Nanobody mutations at the surface of YbeY

A strand-borne phenylalanine near the N-terminus, close to isoleucines, other aromatics and several acidic residues, marked this site on the Acholeplasmataceae endoribonuclease YbeY. Every structure and binding verdict below came from computation, not experiment.

Target: MRKIMKINLFLEVKEEFAFEDLIKKIAKLFKDKKSLSLIIVNDKQMRDINFQYRDLDKTTDVLSFPDTEEDYLGDIFISLDKVKLQAVEYEHSEMEEFARLLIHGILHLVGYDHIKDEDHEVMVKKEEELLKKLFG

Starting nanobody (VHH): EVKLVESGGGLVQPGGSLRLSCAASGSDDNLYLMGWYRQTPGKQRDLVADILGRVFTNYGDSVKGRFTISRDNTKNTVYLQMNSLKPEDTAVYYCYGRYNYDDEYWGQGTQVTVSS

Numbering ran sequentially along each chain, without an antibody scheme. The starting design, which had no reliable pose, served as the first running best.

Round 1. For this binder, R54Y+R98H+N100F was predicted to hinder binding. It traded two arginines and an asparagine for rings in CDR2 and CDR3, and the pose stayed uncertain.

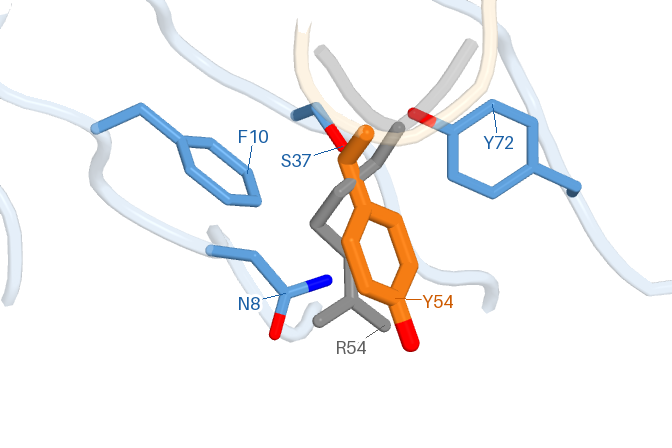
R54Y near target Phe10 and Tyr72, old binder overlaid on the new pose, with the old side chain gray, the new orange and target residues blue. The close-ups each come from a single predicted structure, whose polar contacts are dashed; the discussion ignores those that don't recur across predictions.

Round 2. Under the R54H+R98L+Y99F variant, modelled interaction with the target was disfavoured. The same arginines were replaced and CDR3 lost a hydroxyl, again without dependable contacts to interpret.

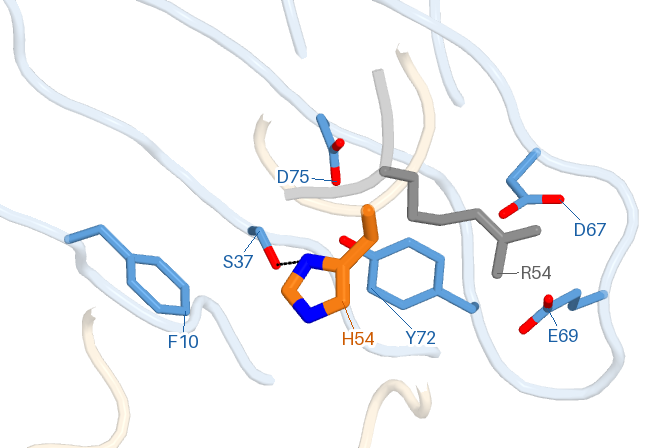
R54H with target Asp67, Glu69 and Tyr72.

Round 3. G53N+N100S left the nanobody a weaker predicted binder. Small polar replacements in CDR2 and CDR3 did not settle its placement.

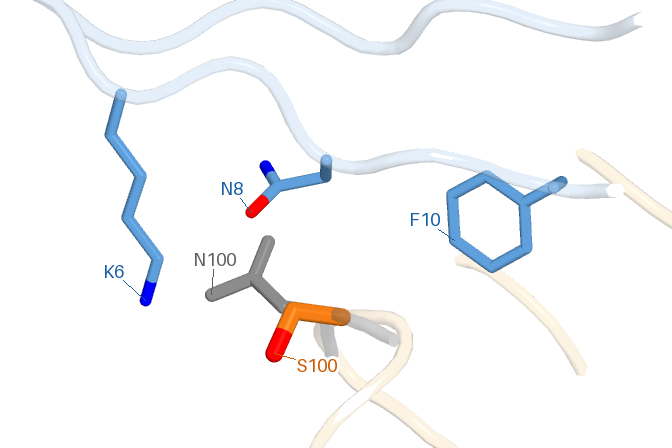
N100S near target Asn8 and Phe10, old binder overlaid on the new pose.

Round 4. N30R+N100W was computed to hinder binding. A positive charge in CDR1 and a bulky indole in CDR3 yielded no trustworthy pose.

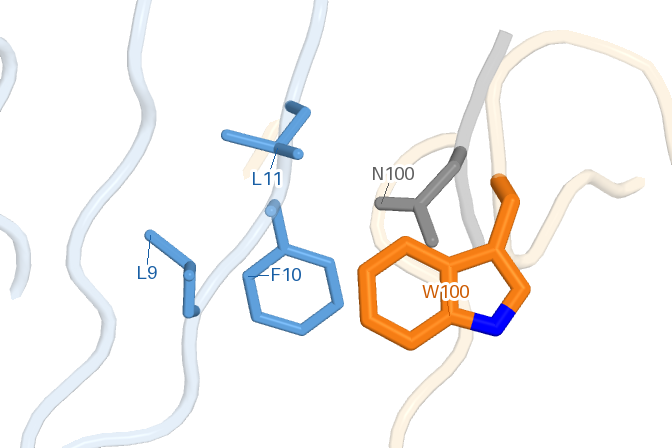
N100W with target Leu9, Phe10 and Leu11.

Round 5. With L52R+Y101H, predicted interaction was disfavoured. CDR2 exchanged a hydrophobe for a charge and CDR3 took a smaller ring, but docking remained unresolved.

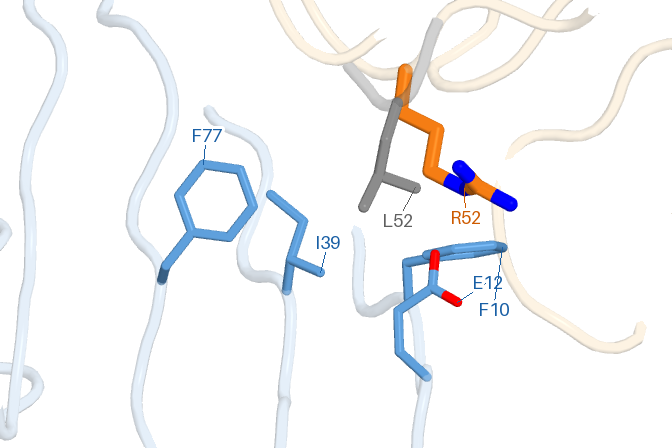
L52R with target Glu12, Ile39 and Phe77.

Round 6. Y32F+F56Q made for a weaker binder in the model. CDR1 kept a ring at 32 while CDR2 lost one at 56, and no firm interface emerged.

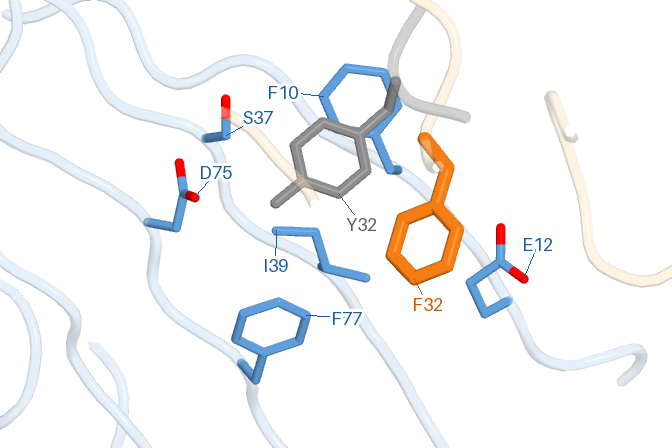
Y32F with target Phe10, Ile39 and Phe77.

Round 7. For this binder, F56S+Y101K was expected to hinder binding. Aromatics in CDR2 and CDR3 became polar, with the pose still in doubt, so the starting design remained the running best.

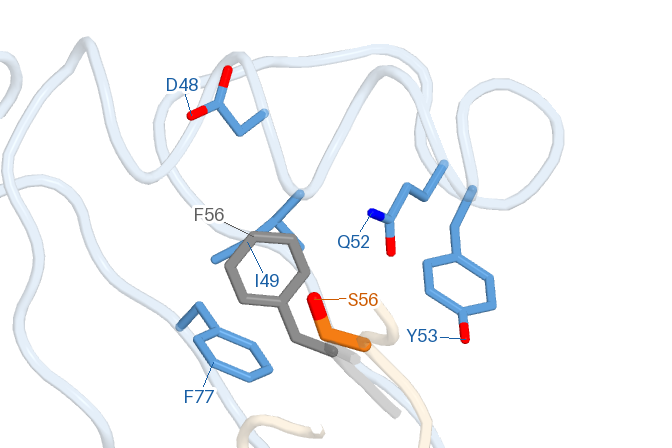
F56S with target Ile49, Gln52 and Tyr53.

Round 8. Under the Y32A+T57Y variant, predicted interaction was strongly favoured, making it the running best. A credible pose appeared, with Ala32 in CDR1 against target Phe10 and the backbone of Tyr57 in CDR2 hydrogen-bonded to target Gln52. Removing the ring at 32 may have made room for Phe10, though neither mutation was tested alone.

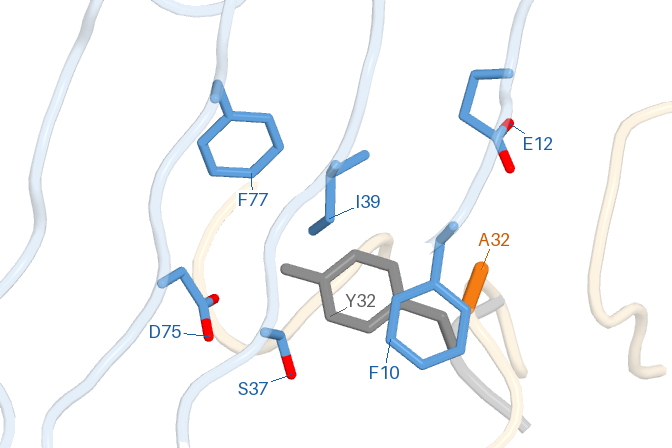
Y32A with target Phe10, Glu12 and Ile39.

Round 9. L52I+F56V+Y101F left a weaker predicted binder, and the pose shifted. Binder Leu52 had contacted target Glu12, Ile39 and Phe77; isoleucine kept only Ile39. Binder Phe56 had rested on target helix residues Asp48, Ile49 and Gln52, whereas valine offered only a backbone hydrogen bond to target Tyr53. Binder Phe101 merely grazed target Leu11, losing tyrosine's backbone pairing. These losses probably outweighed new packing between binder Tyr57 and target Ile49.

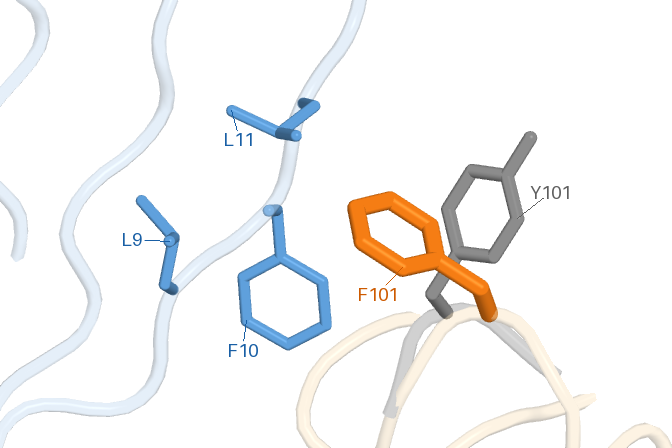
Y101F near target Phe10 and Leu11, old binder overlaid on the new pose.

Round 10. L52H alone was predicted to hinder binding severely, and the pose became unreliable. A polar imidazole was presumably a poor substitute for leucine against the nonpolar target residues Ile39 and Phe77.

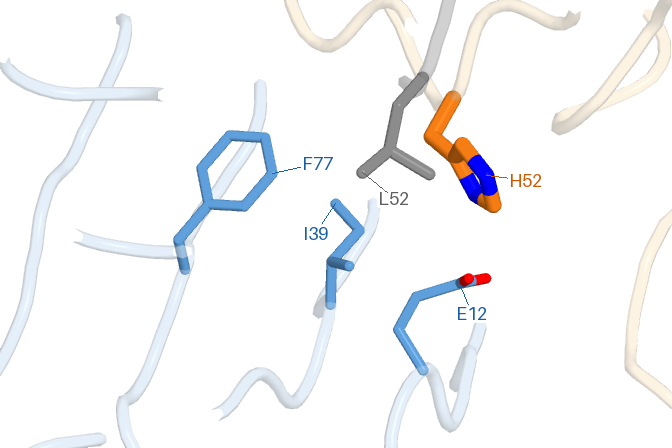
L52H with target Glu12, Ile39 and Phe77.

Round 11. With N30D+L52Y, modelled interaction was disfavoured. Position 30 in CDR1 still only brushed the target. Binder Tyr52 kept leucine's partners and added a hydrogen bond to target Glu12, but its neighbours rearranged: binder Val55 lost target Phe77, and binder Phe56 left target Asp48 for Phe77. Binder Asn100 also lost its hydrogen bond to target Leu11. The larger ring may have crowded CDR2.

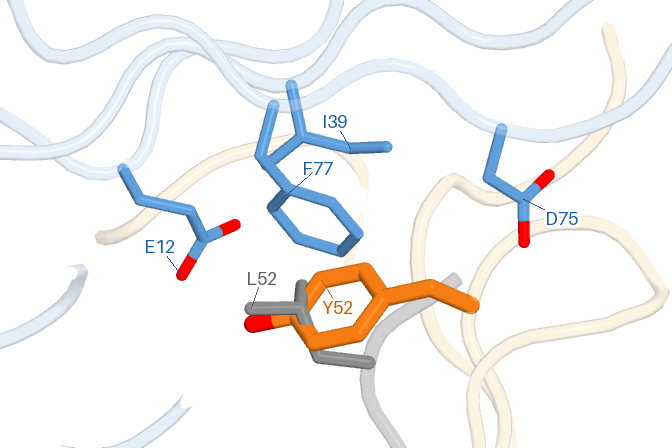
L52Y with target Glu12, Ile39 and Phe77.

Round 12. F56D left a far weaker predicted binder with no dependable pose. It removed the ring covering target Asp48, Ile49 and Gln52, and the new carboxylate would probably repel Asp48 while leaving Ile49 poorly covered.

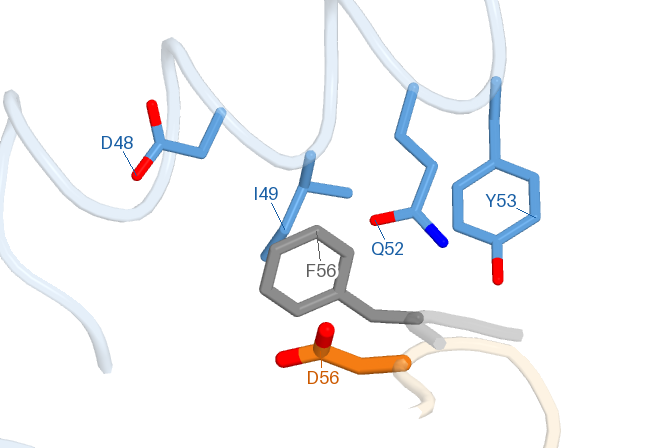
F56D with target Asp48, Ile49 and Gln52.

Round 13. For this binder, Y101I was predicted to help binding, and it joined the running best. In CDR3, Ile101 retained the backbone-to-backbone hydrogen bond with target Leu11 and added packing on target Glu12 and Lys14, although binder Asn100 stopped packing on Leu11. Isoleucine favours an extended backbone and likely suited the aliphatic stems of those charged residues.

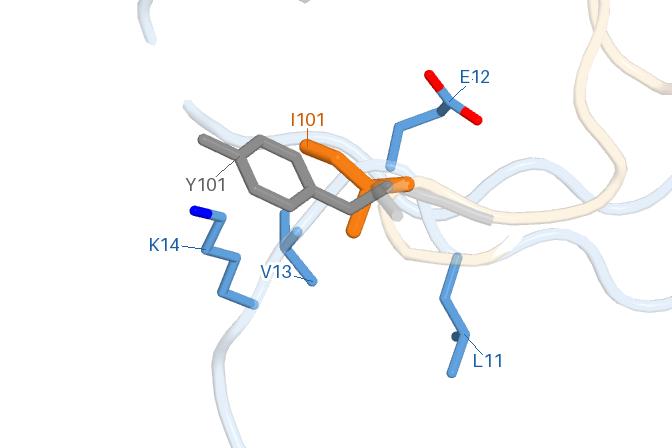
Y101I with target Leu11, Glu12 and Lys14.

Round 14. Under the D29E+R54F+F56M variant, computed interaction was strongly disfavoured. Binder Asp29 had formed a salt bridge with target Lys6, which glutamate did not keep. Binder Arg54 had bridged target Asp67 and Glu69; phenylalanine packed on target Tyr72 and Asp75 but could not pair with charges. Binder Met56 held target Asp48 and Ile49 but lost Gln52. Any of these losses could have contributed.

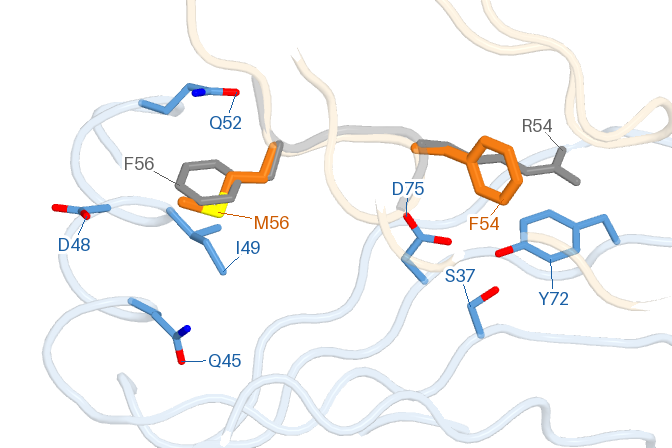
F56M and R54F with target Asp48, Ile49, Tyr72 and Asp75.

Round 15. G53V left a weaker binder by prediction. Glycine in CDR2 had only skimmed target Ile39 and Asp75, while valine packed on target Phe10 and Ile39. However, binder Leu52 lost Ile39 and binder Arg54 lost its backbone hydrogen bond to Asp75, suggesting that valine displaced its neighbours for too little return.

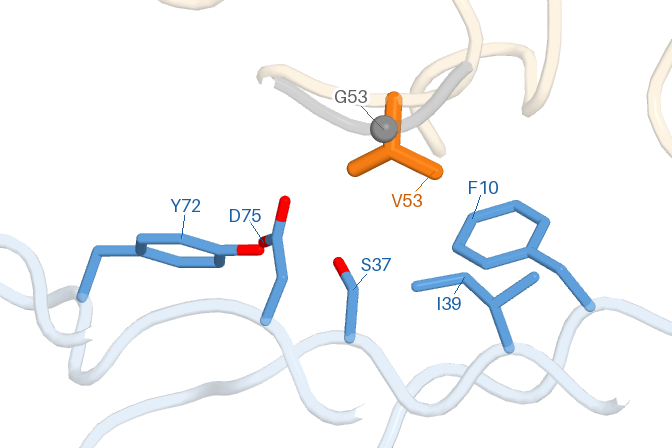
G53V with target Phe10, Ile39 and Asp75.

Round 16. Y57D+N100R was predicted to hinder binding greatly. Binder Asp57 kept the backbone bond to target Gln52 and added another hydrogen bond there. Binder Arg100 packed on target Leu11 and traded asparagine's bond to that residue's backbone for bonds to the backbone of target Lys14 and Glu15. Meanwhile, binder Ile101 lost its pairing with Leu11, perhaps a greater cost than the new bonds could repay.

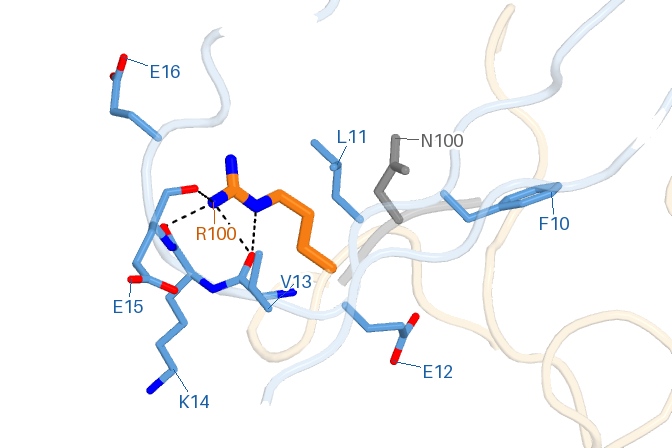
N100R with target Leu11, Lys14 and Glu15.

Round 17. With A32L+R54L+Y57F, modelled interaction was strongly disfavoured. Binder Leu32 reached beyond target Phe10 to Glu12 and Ile39, and binder Phe57 kept the backbone bond to target Gln52. Binder Leu54 packed broadly but forfeited the salt bridges to target Asp67 and Glu69. Elsewhere, binder Leu52 lost Ile39 and binder Ile101 lost its bond to target Leu11. Extra hydrophobic contact apparently could not compensate.

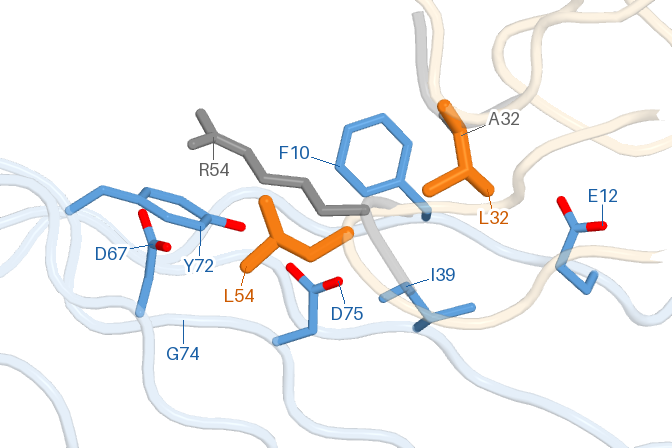
R54L and A32L with target Phe10, Ile39, Asp67 and Tyr72.

Round 18. D29S+G53K+N58T left a stronger predicted binder and became the running best. Binder Ser29 gave up the salt bridge to target Lys6, and position 58 in CDR2 made no lasting contact before or after. Binder Lys53 packed on target Ile39 and Asp75. As with valine, binder Leu52 lost Ile39 and binder Arg54 lost its Asp75 bond, and here also its packing on target Tyr72. In return, binder Val55, Tyr99 and Asn100 gained packing on target Asp75, Phe10 and Leu11, respectively. A flexible, positive side chain may have suited this acidic neighbourhood better than valine, but lysine's share was not isolated.

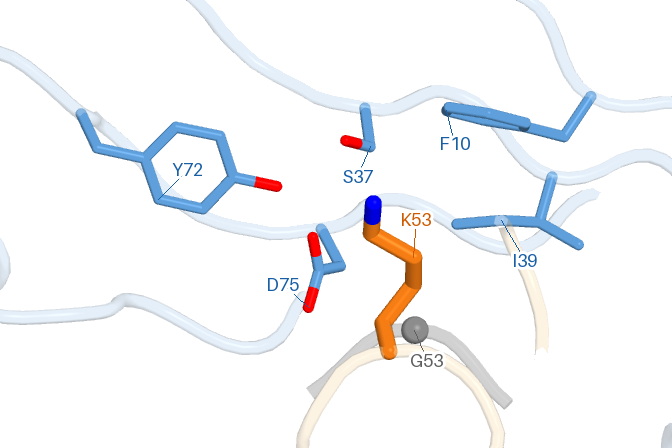
G53K with target Ile39, Tyr72 and Asp75.

The best design overall carried D29S+Y32A+G53K+T57Y+N58T+Y101I, with a confidently modelled interface and far better predicted binding than the start.

Final nanobody: EVKLVESGGGLVQPGGSLRLSCAASGSDSNLALMGWYRQTPGKQRDLVADILKRVFYTYGDSVKGRFTISRDNTKNTVYLQMNSLKPEDTAVYYCYGRYNIDDEYWGQGTQVTVSS

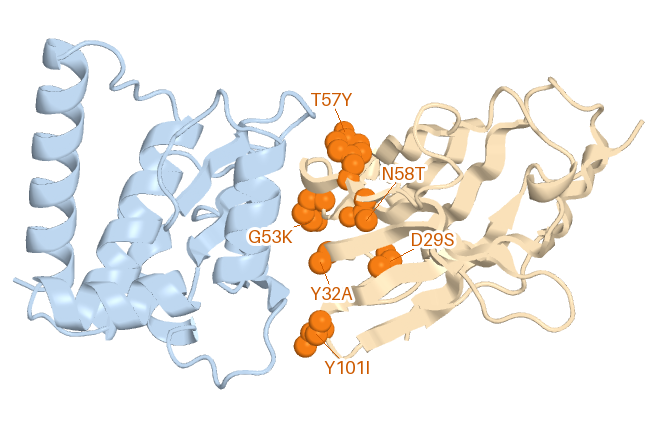
The final complex, with the target pale blue, the binder pale orange and side chains differing from the start as orange spheres.

For this target, the predictions favoured an interface carried largely by CDR2. Binder position 52 called for leucine against target Glu12 and Phe77, and 56 for phenylalanine over target Asp48, Ile49 and Gln52. Between them, Val55 sat against target Tyr53, Phe65, Asp75 and Phe77. Positive side chains appeared to suit the acidic surface: binder Lys53 beside target Asp75, Arg54 bridging target Asp67 and Glu69, and Arg98 bridging target Glu12. The favoured design also placed a small residue at 32 and Tyr99 against target Phe10, held target Gln52 through the backbone of Tyr57, and bonded to the backbone of target Leu11 through Asn100 and Ile101.

The predictions argued most directly against histidine at 52, aspartate at 56 and valine at 53. With less certainty, since mutations came together, they also discouraged removing the charge at 54, enlarging position 32 or breaking the backbone pairing with target Leu11.